The site's most distinctive residue was a strand lysine, holding out a positive charge beside a tyrosine ring. It belonged to our target, a gp53-like domain-containing protein from Bacteroides, of which we may have had just one domain.

The target sequence was: MSTKNLSQNGYYKLPDGLLIQWGTGGNGVNQIVYFPTSFYNTSYVVVTTAISSVMNSIVKMINGKNISYFKVYSVGPTIEAGEIFGWIAIGRWK

The starting binder, a nanobody of 125 residues, was: QVQLVESGGGSVQAGGSLRLSCAASGKLSNFDAVGWFRQAPGKEREGVAALALRIGRTYYADSVKGRFTVSLDNAKNTVYLQMNSLKPEDTALYYCAAERFDLYYYSGDGSYDYWGQGTQVTVSA

Every binding effect and structure here came from a model's predictions, and none was measured. Numbering runs sequentially along each chain, without an antibody scheme.

That lysine, Lys71, formed salt bridges with the binder's Asp32 in CDR1 and Glu99 in CDR3. CDR2 lay along the target's Tyr34 and the following loop, while the framework reached its Tyr40, Ile67, Lys13 and Arg92. A script chose swaps in the binder, and each step was compared with the best design so far, the reference.

We began in CDR3 with Glu99 to Asp and Tyr105 to Glu, which together were expected to enhance affinity. The shorter Asp99 kept the bonds to the target's Lys71 and Tyr69, but gave up a hydrogen bond to Asn66 and some packing. Position 105, previously without a lasting contact, now grazed the target's Asn63. Neither swap could claim the credit alone, and both entered the reference.

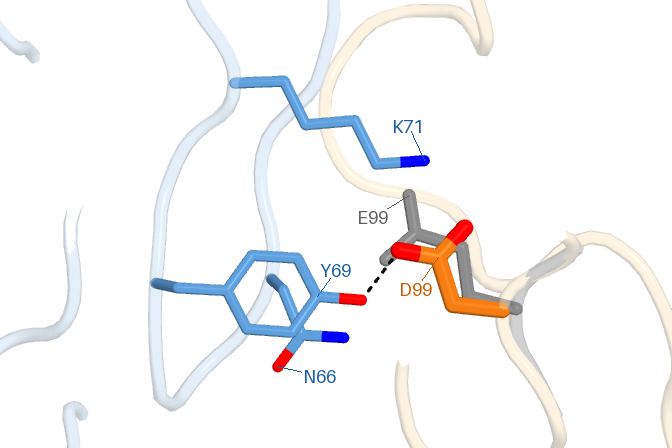
Glu99 to Asp, with the old side chain gray, the new one orange, and the target's Asn66, Tyr69 and Lys71 blue. The close-ups each come from a single predicted structure, whose polar contacts are dashed; the description keeps to bonds found in a majority of the models.

Asp32 to Ala, Arg54 to Leu and Tyr106 to Ser were computed to be highly unfavorable. Asp32 had paired with the target's Lys71, Arg54 in CDR2 had rested on Ile32, and Tyr106 in CDR3 on Asn63. The model could no longer place the binder reliably, perhaps partly because alanine cannot form the salt bridge.

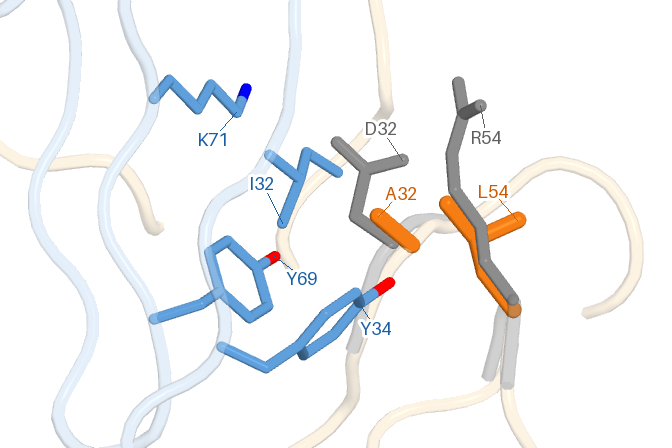
Asp32 to Ala and Arg54 to Leu, near the target's Ile32, Tyr34, Tyr69 and Lys71.

Ser111 to Gly, in CDR3, was predicted to be harmless. Serine had only brushed the target's Lys65, whereas glycine bonded to it backbone to backbone, which requires no side chain. With no clear gain, serine stayed.

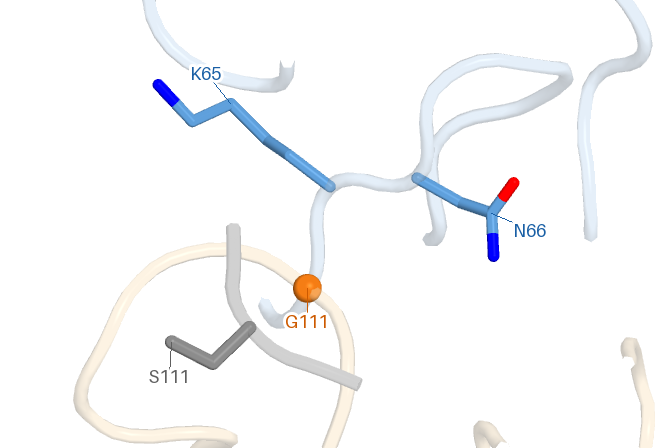
Ser111 to Gly, beside the target's Lys65 and Asn66.

With Ala33 to Ser, in CDR1, the modelled interface improved. Alanine had leaned on the target's Tyr69; serine kept that contact and added hydrogen bonds to Tyr69 and Asn66. A small hydroxyl apparently suited these polar neighbors, and Ser33 joined the reference.

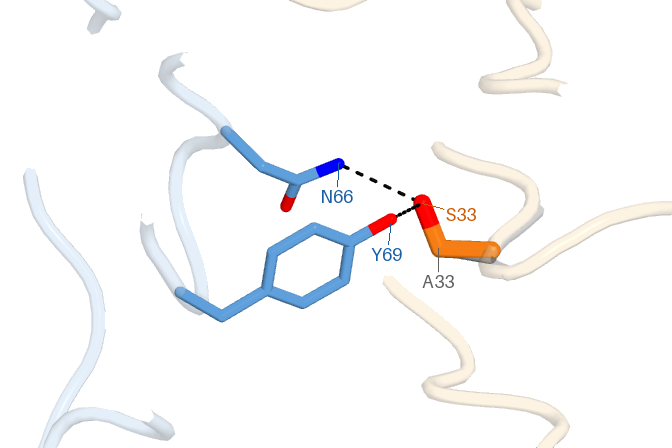
Ala33 to Ser, beside the target's Asn66 and Tyr69.

Tyr59 to Arg and Asp99 to Glu were expected to reduce affinity sharply. Tyr59, in CDR2, had bonded to the backbone of the target's Phe35 and nestled against Thr37, Ser38 and Ser68, while Asp99 had held Tyr69 and Lys71. No dependable pose emerged. Since the starting design had accommodated Glu99, losing the ring was the likelier cause.

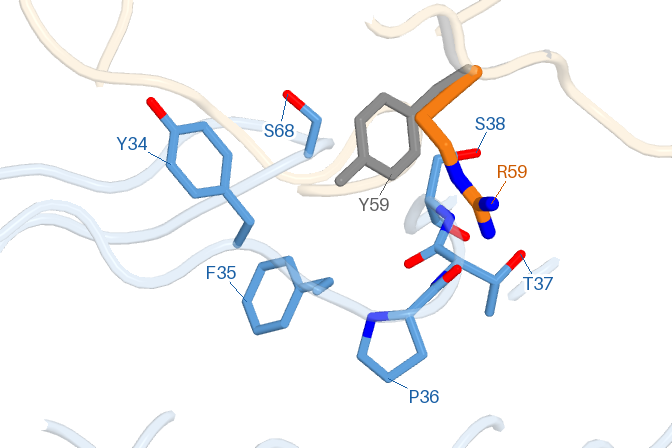
Tyr59 to Arg, overlaid on the earlier pose, with the target's Tyr34 through Ser38 and Ser68.

Next came Ala52 to Ile, Tyr59 to Trp and Leu103 to Ala, predicted to be very harmful. Ala52 in CDR2 had touched the target's Tyr34, and Leu103 in CDR3 its Asn30. Larger side chains at 52 and 59 may have crowded the CDR2 face, but the pose was too uncertain to tell.

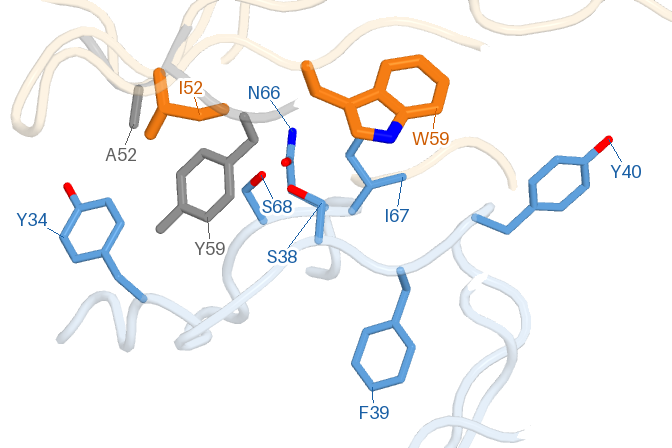
Tyr59 to Trp and Ala52 to Ile, near the target's Tyr34, Ser38, Tyr40, Ile67 and Ser68.

On swapping CDR2's Arg57 to Leu, the modelled interface deteriorated severely. Arginine had hydrogen-bonded to the backbone of the target's Pro36. Leucine's side chain has no donor for that carbonyl, which plausibly explained why the binder found no settled position.

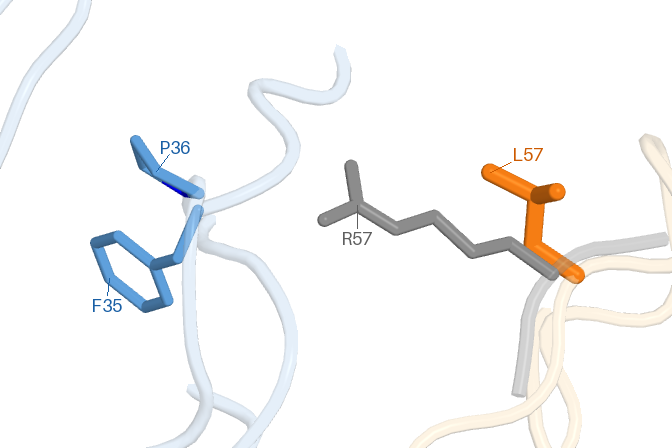
Arg57 to Leu, beside the target's Phe35 and Pro36.

Ser33 to Tyr, Asp99 to Gln and Leu103 to Asn were computed to be strongly unfavorable. Ser33 and Asp99 had both bonded to the target's Tyr69, and Leu103 had met Asn30. Added bulk at 33, or the loss of charge opposite Lys71, could have accounted for the unresolved pose.

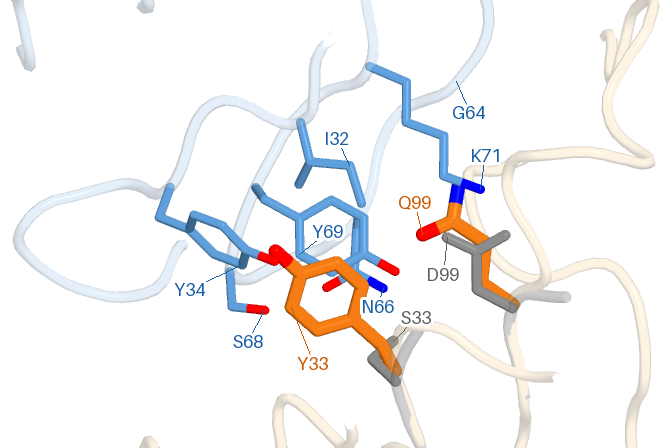
Asp99 to Gln and Ser33 to Tyr, overlaid on the earlier pose, near the target's Asn66, Tyr69 and Lys71.

Within CDR3, Tyr106 to Gly, Gly110 to Val and Tyr112 to Leu were expected to reduce affinity. Tyr106 had by now engaged the target's Asn63 and Tyr73, but glycine only skimmed Tyr73. Position 110 lost its light touch on Lys65, and 112 its packing and hydrogen bond with Asn66. The binder's Ser107 also released Asn63, and a new bond from Arg57 to the target's Phe35 backbone apparently could not compensate.

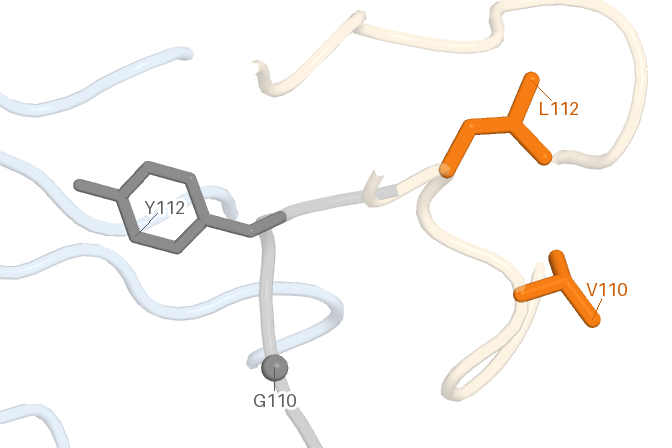
Tyr112 to Leu and Gly110 to Val, with the old binder overlaid on the new pose and no target residue near enough to draw.

Asp32 to Ser, Ser111 to Thr and Tyr112 to Ser were predicted to be seriously harmful. In the reference, these residues had bonded to the target's Lys71, Lys65 and Asn66, respectively. As before, removing the acid at 32 coincided with an unreliable pose, though the other swaps might have contributed.

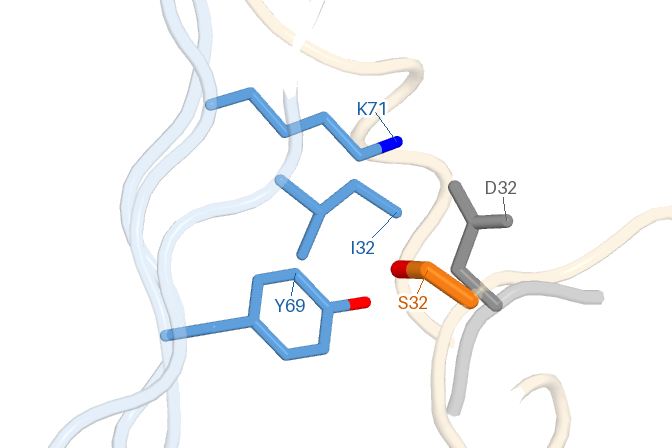
Asp32 to Ser, overlaid on the earlier pose, with the target's Ile32, Tyr69 and Lys71.

Ile55 to Leu, in CDR2, was computed to be deeply unfavorable. Isoleucine had rested against the target's Tyr34, and its isomer yielded no trustworthy complex. Both are hydrophobic, so shape may have mattered, although the contacts did not explain so large an effect.

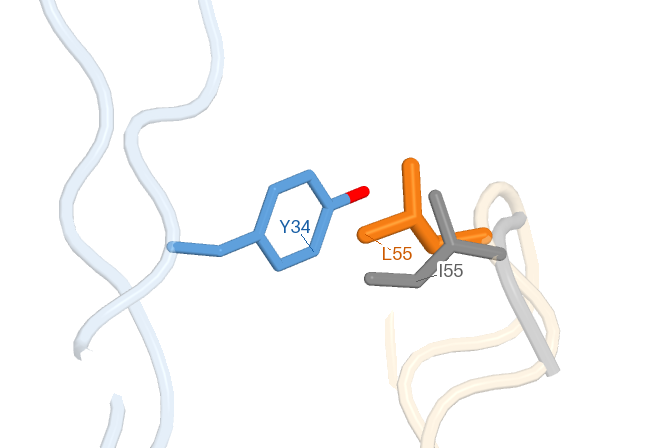
Ile55 to Leu, against the target's Tyr34.

Ser107 to Gly, in CDR3, left the modelled interface essentially unchanged. Serine had hydrogen-bonded to the backbone of the target's Asn63, and glycine made no persistent contact. That link seemed dispensable, but the reference kept serine.

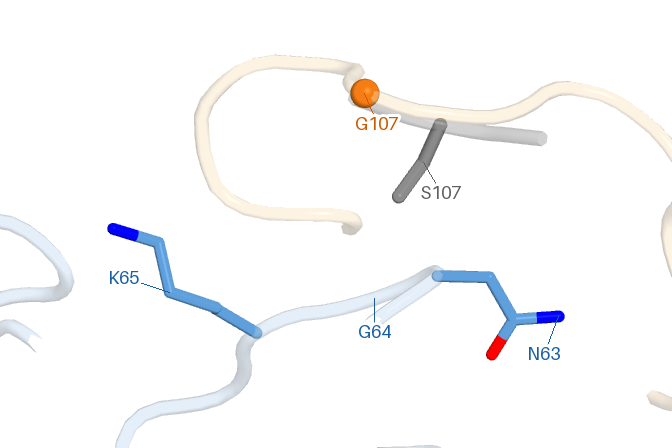
Ser107 to Gly, near the target's Asn63, Gly64 and Lys65.

Tyr59 to Phe, Tyr106 to Pro and Tyr112 to Phe were expected to reduce affinity greatly. These tyrosines had hydrogen-bonded to the target's Phe35 backbone, Tyr73 and Asn66, respectively. Phenylalanine lacks the hydroxyl, and proline constrains a loop; either might have left the binder without a convincing placement.

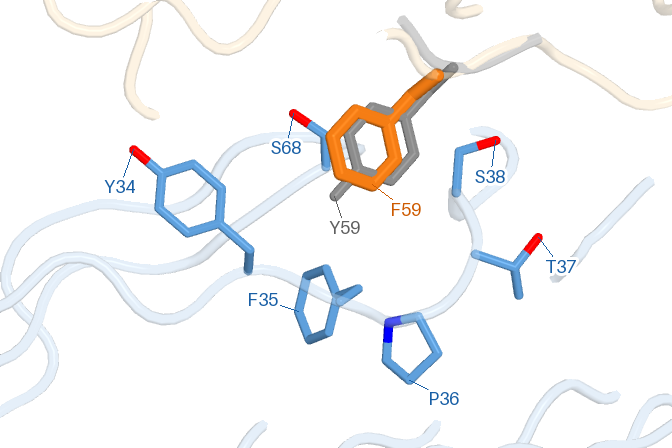
Tyr59 to Phe, with the target's Tyr34 through Ser38 and Ser68.

With Tyr59 to Ile and Ser107 to Asn, the modelled interface deteriorated badly. No clear pose survived. Because Ser107's link to the target's Asn63 had seemed expendable, suspicion fell on position 59, where isoleucine offered the target's loop neither ring nor hydroxyl.

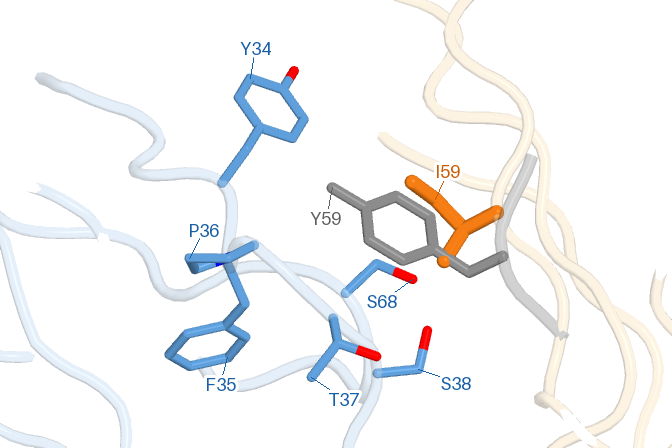
Tyr59 to Ile, with the target's Tyr34 through Ser38 and Ser68.

Ile55 to Thr was predicted to be extremely harmful. Threonine branches like isoleucine but is smaller and polar, and the fit against the target's Tyr34 gave way to an uncertain pose. Taken with leucine, this suggested a need for both isoleucine's shape and its nonpolar bulk.

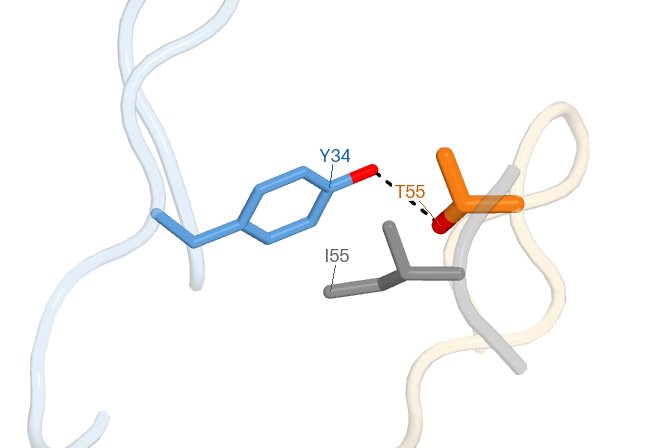
Ile55 to Thr, against the target's Tyr34.

Phe101 to Lys, Leu103 to Asn and Ser111 to Gly, all in CDR3, were together predicted to be helpful. Position 101 lost its faint contact with the target's Lys71. Asn103 left Asn30 to brush Asn63 and Lys71, and the binder's Tyr104 took over against Asn30. Gly111 kept only the backbone bond to Lys65, while Ser107 let go of Asn63. Gly111 alone had been neutral in an earlier reference, so the gain may have reflected a rearranged loop. All three were kept.

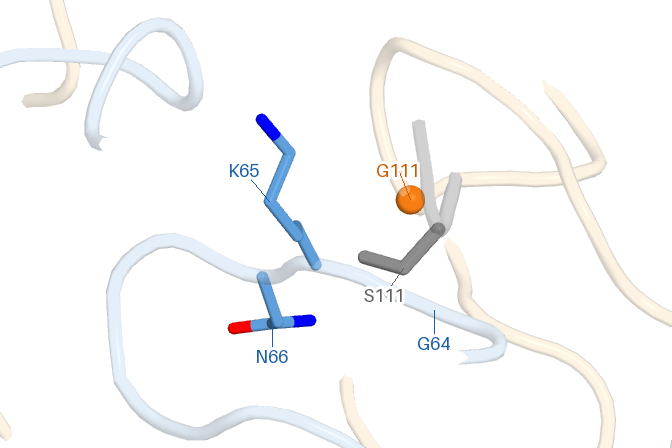
Ser111 to Gly, beside the target's Gly64, Lys65 and Asn66.

That gave the best design overall, carrying Ser33, Asp99, Lys101, Asn103, Glu105 and Gly111. It was computed to be far more favorable than the start, with moderate confidence in its interface.

Its sequence was: QVQLVESGGGSVQAGGSLRLSCAASGKLSNFDSVGWFRQAPGKEREGVAALALRIGRTYYADSVKGRFTVSLDNAKNTVYLQMNSLKPEDTALYYCAADRKDNYEYSGDGGYDYWGQGTQVTVSA

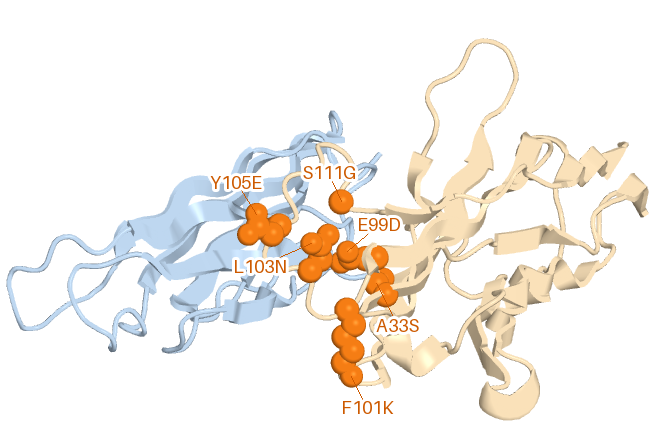
The final complex, with the target pale blue, the binder pale orange, and side chains that differ from the start as orange spheres.

So what did this target want? The predictions favored acids at binder positions 32 and 99, facing the target's Lys71, and a small serine at 33 against Tyr69, although its hydrogen bonds were absent from the final model. In CDR2 they favored Ile55 against the target's Tyr34 and Arg57 reaching the Pro36 backbone, the clearest requirements because each was tested alone. Tyrosines at 59 and 112, bonding to the target's Phe35 backbone and Asn66, also looked worth keeping, though they were only changed alongside other residues. The framework contacts went untested.

The predictions argued against even conservative swaps on the CDR2 face, against neutralizing those acids, and against stripping tyrosine hydroxyls from the interface. They left more freedom in CDR3, accepting glycine at 107 or 111 and, in combination, polar residues at 101, 103 and 105.